Engineer: The target is a bacterial R3H domain-containing protein: MEENRIQELEREADIAADYLEALLDIADLDGDIELDVEGDRALVAIEGGELSSLVGEDGAVLEALQDLSRLAVQRETGERSRLMLDVAGHRATKKAALTKVGTEAAKKALSSKKPIKMDPMNAFERKVIHDAVGAAGASSESEGEEPNRYIVVLPHP

The starting minibinder is: GFIKEVIDEFKKELKKAKNKKEYVSLIAIYGGTKLKEGGEEEYKDLDEEEYEKKMDKLFEVRLQMVPDLLKAFKKDDIDGIFKILDETIKENQ

Folding the sequences together gives this model.
């Protein structure tokens, strides 16, 4: 029943929130935790003015906190969690910025009829760029090896 | 193995840390990401079934270690943090 699944996801969000409030207290940070359920995932967002330390370089701390929140949920429920964590809108802002960059690179490649080589980025970032490039009517390929793997935006579909 | 290497690096970084935010960040990075990444690299050549089995076992290591570290940190029990890390190495050699 969908009601039972929603209640399970709400419980996941509550467990994660308690865990994250303890972390905020330990770190002496003021944050407001917002909870939601979307699709088959609990969503947790921390908002506040001085939360950059919870995001870290290129979102590394945020990714780790998401994994830790999932561990906290699993310890309580016995089930693996697909909970998503965001801090200060980092994920949404980064996805929007990367989409804009990918769209602009696609337009530039198409108009110049020359490939555009982009700076190295991680697999998630490359996926956002590939999607944006495709939506803009161009194509793209990943080249190189981690951690130096990058996208080449091609001047054709 | 790689668990000991990751935890030894974690201990070195904890000794350098100067404030509570650095401890929280280090616990998050090493417990949440570094062990996971170590396993991904260590087990990358296994078939999918064996890979998932090994990563599930690693998940259990992280599941036990990380909450215990955070409890010790909340109590300002720094010696307890290092003891938990040493026990994790011992139990997973």
């Amino acid at each position: 029943m969908e009601e039972n699944r929603i209640q399970e996801l709400e419980r996941e969000a509550d467990i994660a929130a308690d865990y994250l409030e303890a972390l905020l207290d330990i770190a002496d940070l003021d944050g407001d935790i917002e909870l939601d359920v979307e699709g088959d995932r609990a969503l947790v967002a921390i908002e506040g003015g001085e939360l950059s330390s919870l995001v870290g370089e290129d979102g590394a701390v945020l990714e780790a906190l998401q994994d830790l929140s999932r561990l906290a949920v699993q310890r309580e429920t016995g089930e693996r969690s697909r909970l998503m964590l965001d801090v200060a809108g980092h994920r949404a802002t980064k996805k929007a910025a990367l989409t804009k960059v990918g769209t602009e690179a696609a337009k530039k490649a198409l108009s110049s009829k020359k490939p555009i080589k982009m700076d190295p980025m991680n697999a998630f970032e490359r996926k956002v760029i590939h999607d944006a490039v495709g939506a803009a009517g161009a194509s793209s390929e990943s080249e190189g090896e981690e951690p130096n793997r990058y996208i080449v935006v091609l001047p054709h579909p | 193995g790689f668990i000991k290497e990751v935890i030894d690096e974690f201990k070195k970084e904890l000794k350098k840390a100067k404030n509570k935010k650095e401890y929280v960040s280090l616990i998050a990075i090493y417990g949440g990401t570094k062990l996971k990444e170590g396993g991904e690299e260590e087990y990358k050549d296994l078939d999918e079934e064996e890979y998932e089995k090994k990563m599930d076992k690693l998940f259990e290591v992280r599941l036990q270690m990380v909450p215990d570290l955070l409890k010790a940190f909340k109590k300002d029990d720094i010696d307890g943090i290092f003891k938990i890390l040493d026990e994790t190495i011992k139990e997973n050699q």

Analyst: Every structure and binding outcome here is a computed prediction, with no measurement behind it.

Engineer: Does K74A reduce the binder's affinity for the target?

Analyst: Yes, it reduces predicted affinity. Lys74, in the binder's third helix, rests against target Ile26. The alanine design yields no reliable bound structure, so its contacts cannot tell us why. The start remains the running best.

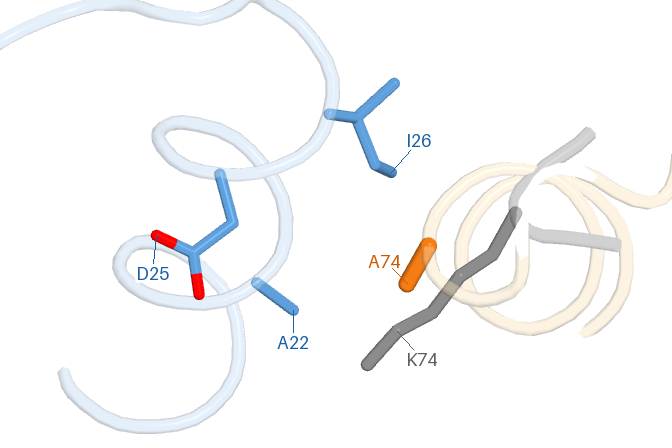
K74A beside target Ala22, Asp25 and Ile26, with the old side chain gray, the new one orange and target residues blue. Here and below, any dashes link polar atoms that lie close in one sampled model; the text goes by what most predictions agree on, which may be fewer bonds.

Engineer: Is binding enhanced by G32I?

Analyst: No, predicted binding is diminished. Gly32, in the binder's second helix, grazes target Ala64, Asp67 and Leu68. With isoleucine the binder cannot be placed confidently, perhaps because a branched side chain has no room there.

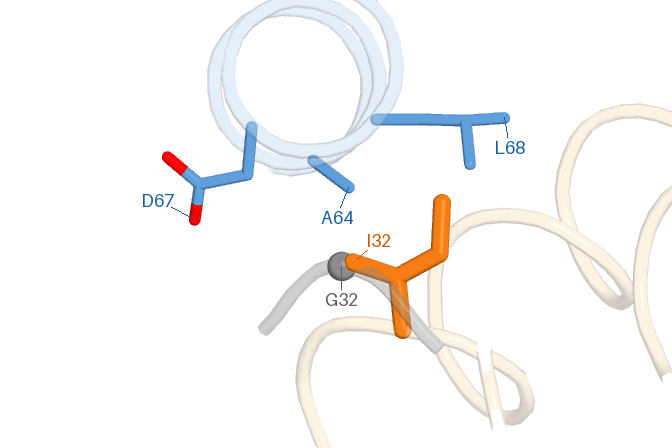
G32I beside target Ala64, Asp67 and Leu68.

Engineer: Does K20L/K36Y/E60S improve binding, or is it a liability?

Analyst: It's a predicted liability. Beforehand, binder Lys20 brushes target Ile26, binder Lys36 forms a salt bridge with target Asp67, and binder Glu60 has no steady partner. Afterward, the binder's placement is uncertain. Removing the bridging charge may matter, but no mutation is isolated.

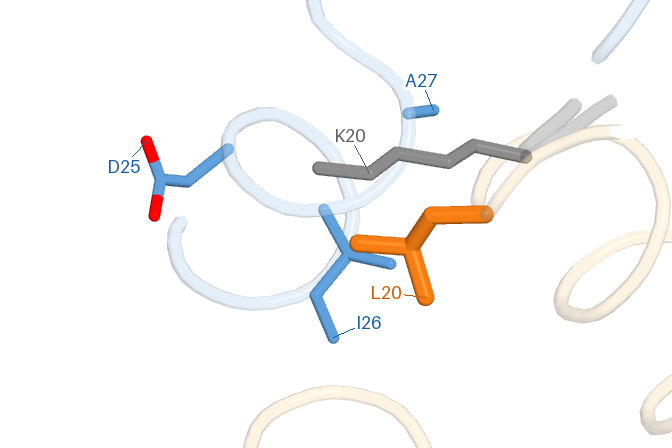
K20L, laid onto the earlier design's pose, beside target Asp25, Ile26 and Ala27.

Engineer: Classify binding after F59N as increased, decreased or unchanged.

Analyst: Increased in the prediction, making this the running best. Phe59, in the binder's third helix, lies against target Leu71 and Gln74, while asparagine keeps only Leu71. The contacts don't explain the gain, though the aromatic ring may be an awkward fit.

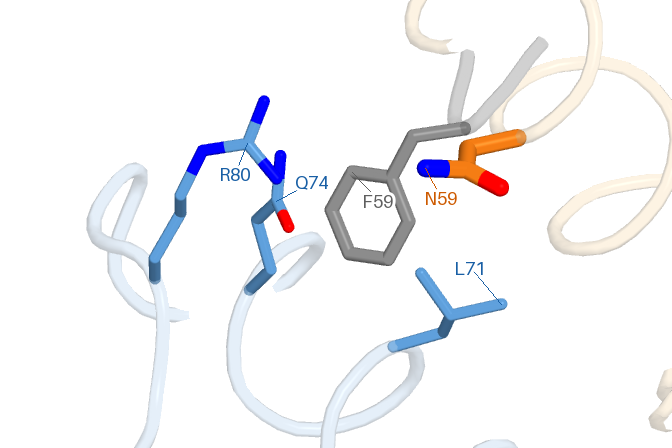
F59N beside target Leu71, Gln74 and Arg80.

Engineer: Determine whether binding rises after adding K21H/R62W/P67W.

Analyst: No, predicted binding stays flat. Binder Lys21 skims target Glu50 and Ser53, whereas histidine meets target Ala27 and Leu29 and hydrogen-bonds to the Ala27 backbone. Replacing the binder's unengaged Pro67, tryptophan reaches target Tyr19 and Ala22. But binder position 62 loses its light touch on target Asp67 and Leu71, and binder Leu70 leaves target Leu23. Gains and losses may cancel, and none of these mutations is kept.

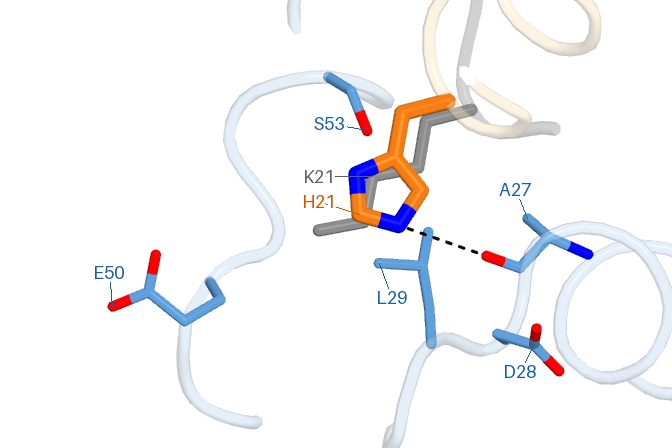
K21H beside target Ala27, Leu29, Glu50 and Ser53.

Engineer: Does Q64D/P67D/K74A reduce affinity?

Analyst: No, it raises predicted affinity greatly, and all three join F59N in the running best. Gln64 and Pro67, in the binder's third helix, have no steady partners, but both aspartates form salt bridges with target Arg75. Binder Ala74 touches target Ile26, as lysine does. Two negative charges around one arginine plausibly drive the gain, since K74A alone fares worse, but neither aspartate is tested alone.

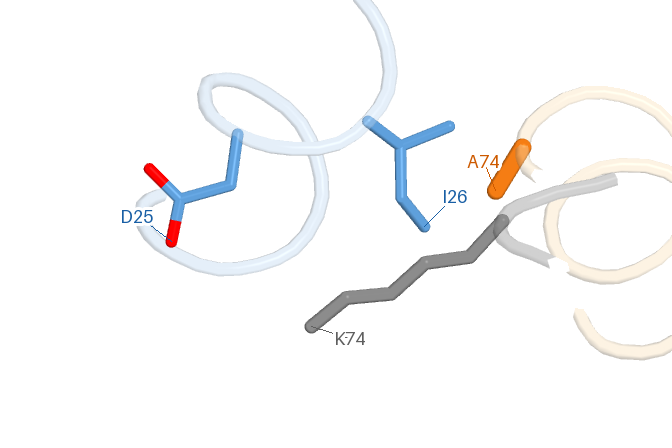
K74A beside target Asp25 and Ile26.

Engineer: Is binding enhanced by F10M/T33L/D76G?

Analyst: No, modelled binding is essentially unaltered, so the running best stands. Binder Thr33 grazes target Ala60 and Ala64, and leucine settles against Ala60. Binder positions 10, in the first helix, and 76, in a loop, stay unengaged. Elsewhere, binder Val24 gains target Ile26, binder Arg62 trades target Leu71 for a salt bridge with target Asp67, and binder Leu63 loses target Tyr19.

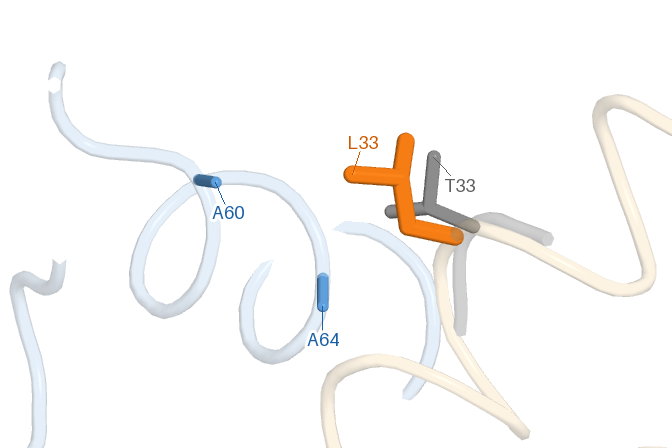
T33L beside target Ala60 and Ala64.

Engineer: Does N59I improve binding, or is it a liability?

Analyst: Neither; it's predicted to be neutral, and asparagine stays. Both side chains contact target Leu71, suggesting that polarity isn't essential here. Binder Arg62 again switches from target Leu71 to target Asp67, and binder Leu63 loses target Tyr19.

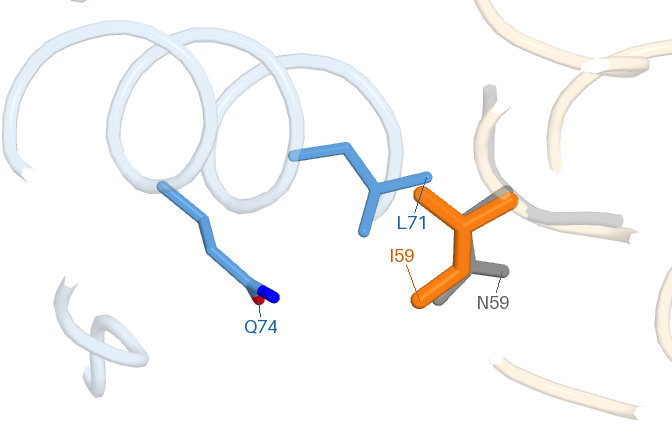
N59I beside target Leu71 and Gln74.

Engineer: How would you classify the effect of V24I/K36L/N59S on binding?

Analyst: Unchanged in the prediction, so none is kept. Binder positions 24 and 59 still meet target Ala27 and Leu71, respectively. Uncharged binder Leu36 cannot keep lysine's bridge to target Asp67, and binder Ile29 loses target Ala60. A bridge gained between binder Asp56 and target Arg80 may compensate.

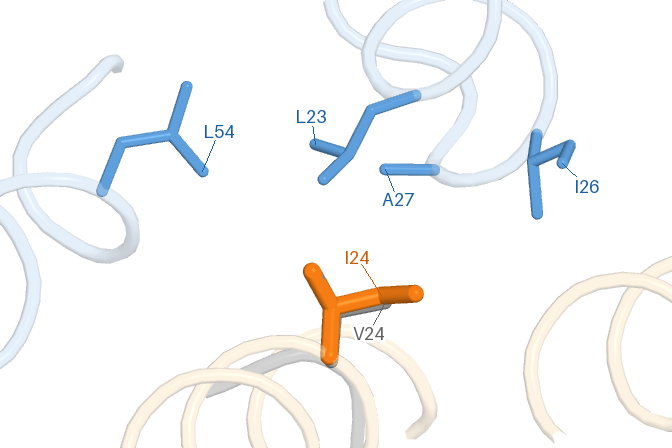
V24I beside target Leu23, Ile26, Ala27 and Leu54.

Engineer: Determine whether binding rises after K21E/K36R/V66L.

Analyst: No, predicted binding falls. Binder Glu21 keeps target Leu29 and adds Ser53, binder Arg36 preserves the bridge to target Asp67, and binder Leu66 stays against target Leu68. Binder Arg62 also bridges to target Asp67, while binder Leu63 loses target Tyr19. Those last shifts occur in neutral designs too, so the drop is unexplained.

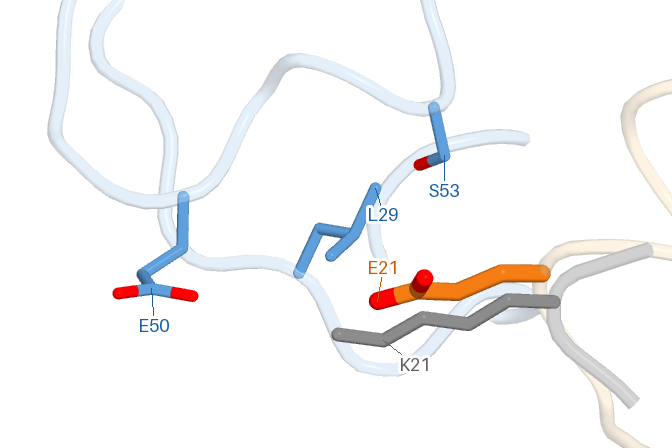
K21E beside target Leu29, Glu50 and Ser53.

Engineer: Does R62F reduce affinity?

Analyst: Yes, it reduces computed affinity. Binder Arg62 lies against target Leu71, whereas phenylalanine finds no steady partner. A flexible side chain may reach where a rigid ring cannot. Tryptophan also loses contact here in the neutral K21H/R62W/P67W design, where the other mutations may mask the cost.

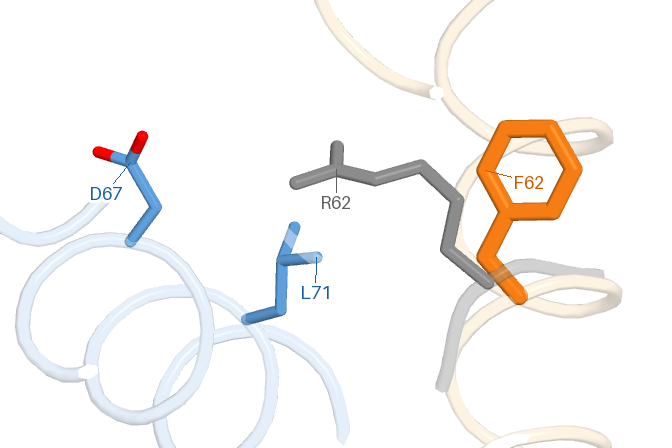
R62F beside target Asp67 and Leu71.

Engineer: Is binding enhanced by S25H/T33E/D64Q?

Analyst: No, it is diminished in the prediction. Binder Ser25 hydrogen-bonds to the backbone of target Ser53, while histidine leans on target Val61 instead. Binder position 33 still skims target Ala60 and Ala64, and binder Gln64 gives up the bridge to target Arg75. The shifts at binder Arg62 and Leu63 recur. Losing two polar links is a plausible cause, though their shares are unknown.

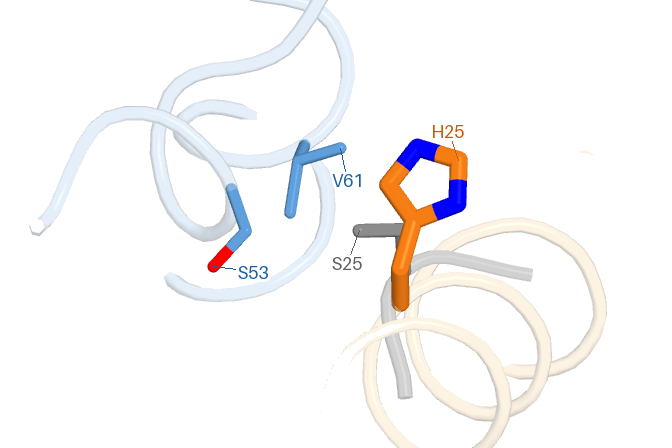
S25H beside target Ser53 and Val61.

Engineer: Is K21R an improvement or a liability?

Analyst: Neither; predicted binding is about the same, and lysine stays. At this site in the binder's second helix, arginine keeps the contact with target Leu29 and adds a hydrogen bond to the backbone of target Asp28. That bond may merely replace one with water.

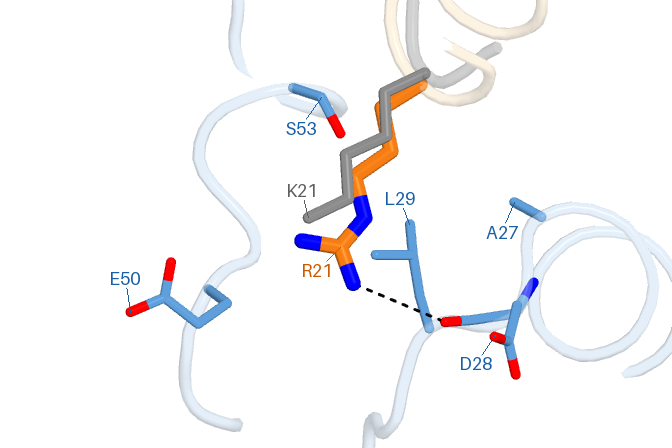
K21R beside target Ala27, Asp28 and Leu29.

Engineer: Classify binding after E52K as increased, decreased or unchanged.

Analyst: Unchanged, as modelled, so it isn't kept. Glu52, in the binder's third helix, pairs with target Arg80. Reversing the charge removes that salt bridge, and binder Ile29 loses target Ala60, suggesting that both contacts are dispensable.

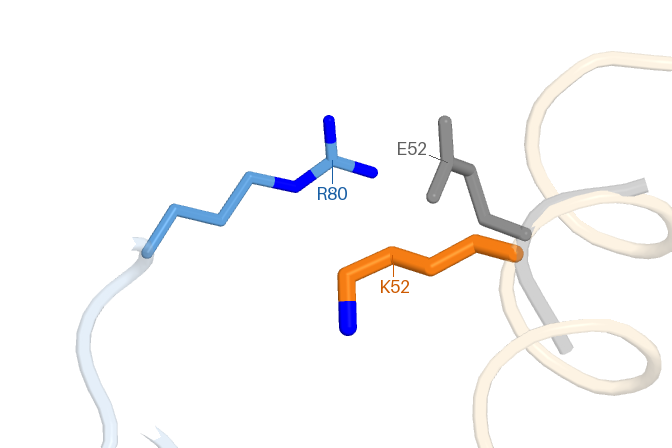
E52K beside target Arg80.

Engineer: Does binding rise after D56H?

Analyst: No, predicted binding stays flat, and aspartate remains. Asp56, in the binder's third helix, only brushes target Gln74, and histidine makes no lasting contact. There seems to be little to lose here.

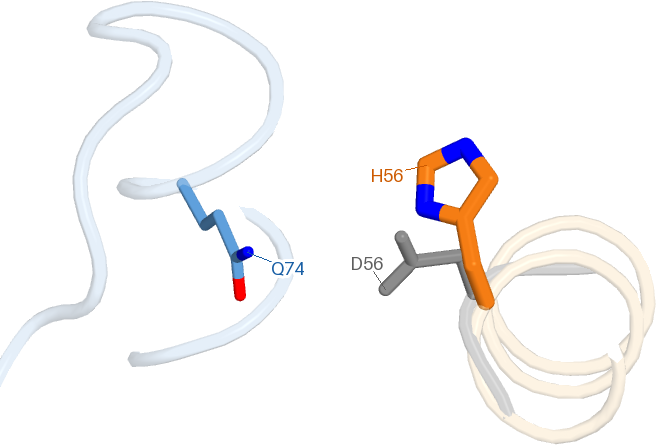
D56H beside target Gln74.

Engineer: Does I29E reduce affinity?

Analyst: No, it leaves expected affinity about as is, and isoleucine stays. Ile29, in the binder's second helix, sits against target Ala60 and Val61, while glutamate only grazes those and Ala64. The site may be exposed enough to tolerate a charge.

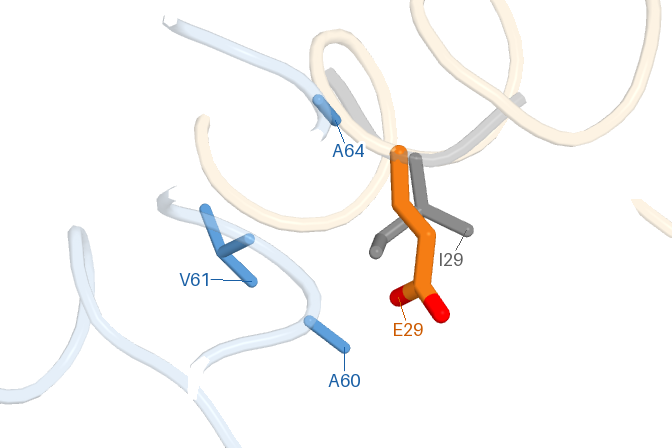
I29E beside target Ala60, Val61 and Ala64.

Engineer: Is binding enhanced by V24A/G32N/L70E?

Analyst: No, predicted binding is sharply diminished. Shortening binder Val24 loosens its contact with target Ala27. Where glycine makes only glancing contact, binder Asn32 meets target Leu68 and hydrogen-bonds to the backbone of target Ala64. Binder Glu70 takes leucine's place against target Ile26. Binder Glu52 also loses target Arg80, and binder Ala74 loses target Ile26. Looser packing, crowding and a charge against a hydrophobic surface could each contribute.

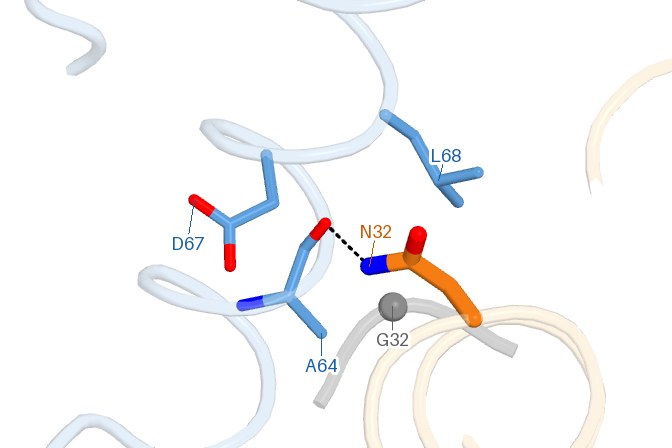
G32N beside target Ala64, Asp67 and Leu68.

Engineer: Which design is best overall?

Analyst: The one carrying F59N/Q64D/P67D/K74A, predicted to bind far better than the start, with a confidently modelled interface: GFIKEVIDEFKKELKKAKNKKEYVSLIAIYGGTKLKEGGEEEYKDLDEEEYEKKMDKLNEVRLDMVDDLLKAFAKDDIDGIFKILDETIKENQ

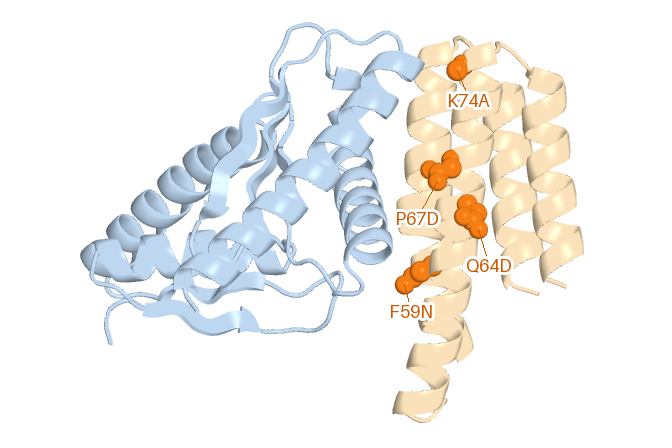
The final complex, with the target pale blue, the binder pale orange and the side chains of F59N/Q64D/P67D/K74A as orange spheres.

Engineer: What does this target want from a binder?

Analyst: The predictions favor a largely hydrophobic face built from two helices. On the binder's second helix, Val24 and Ala28 meet target Ala27 and Leu65. On its third, Leu63 covers target Tyr19, Leu71, Ala72 and Arg75, binder Val66 meets target Leu68, and binder Leu70, Phe73 and Ala74 gather around target Ile26.

Around that face, they favor aspartates at binder positions 64 and 67 for target Arg75, and serine at binder position 25 for the backbone of target Ser53, although this evidence comes from combined mutations. Near target Leu71, binder position 62 prefers arginine to phenylalanine, while 59 accepts asparagine, isoleucine or, in combination, serine. Binder positions 21, 29, 52 and 56 each tolerate the single mutation tried.

The predictions argue against phenylalanine at binder positions 59 and 62, bulk in place of Gly32, and K74A on its own in the starting design. Less certainly, they disfavor shrinking binder Val24 or putting a charge at binder position 70.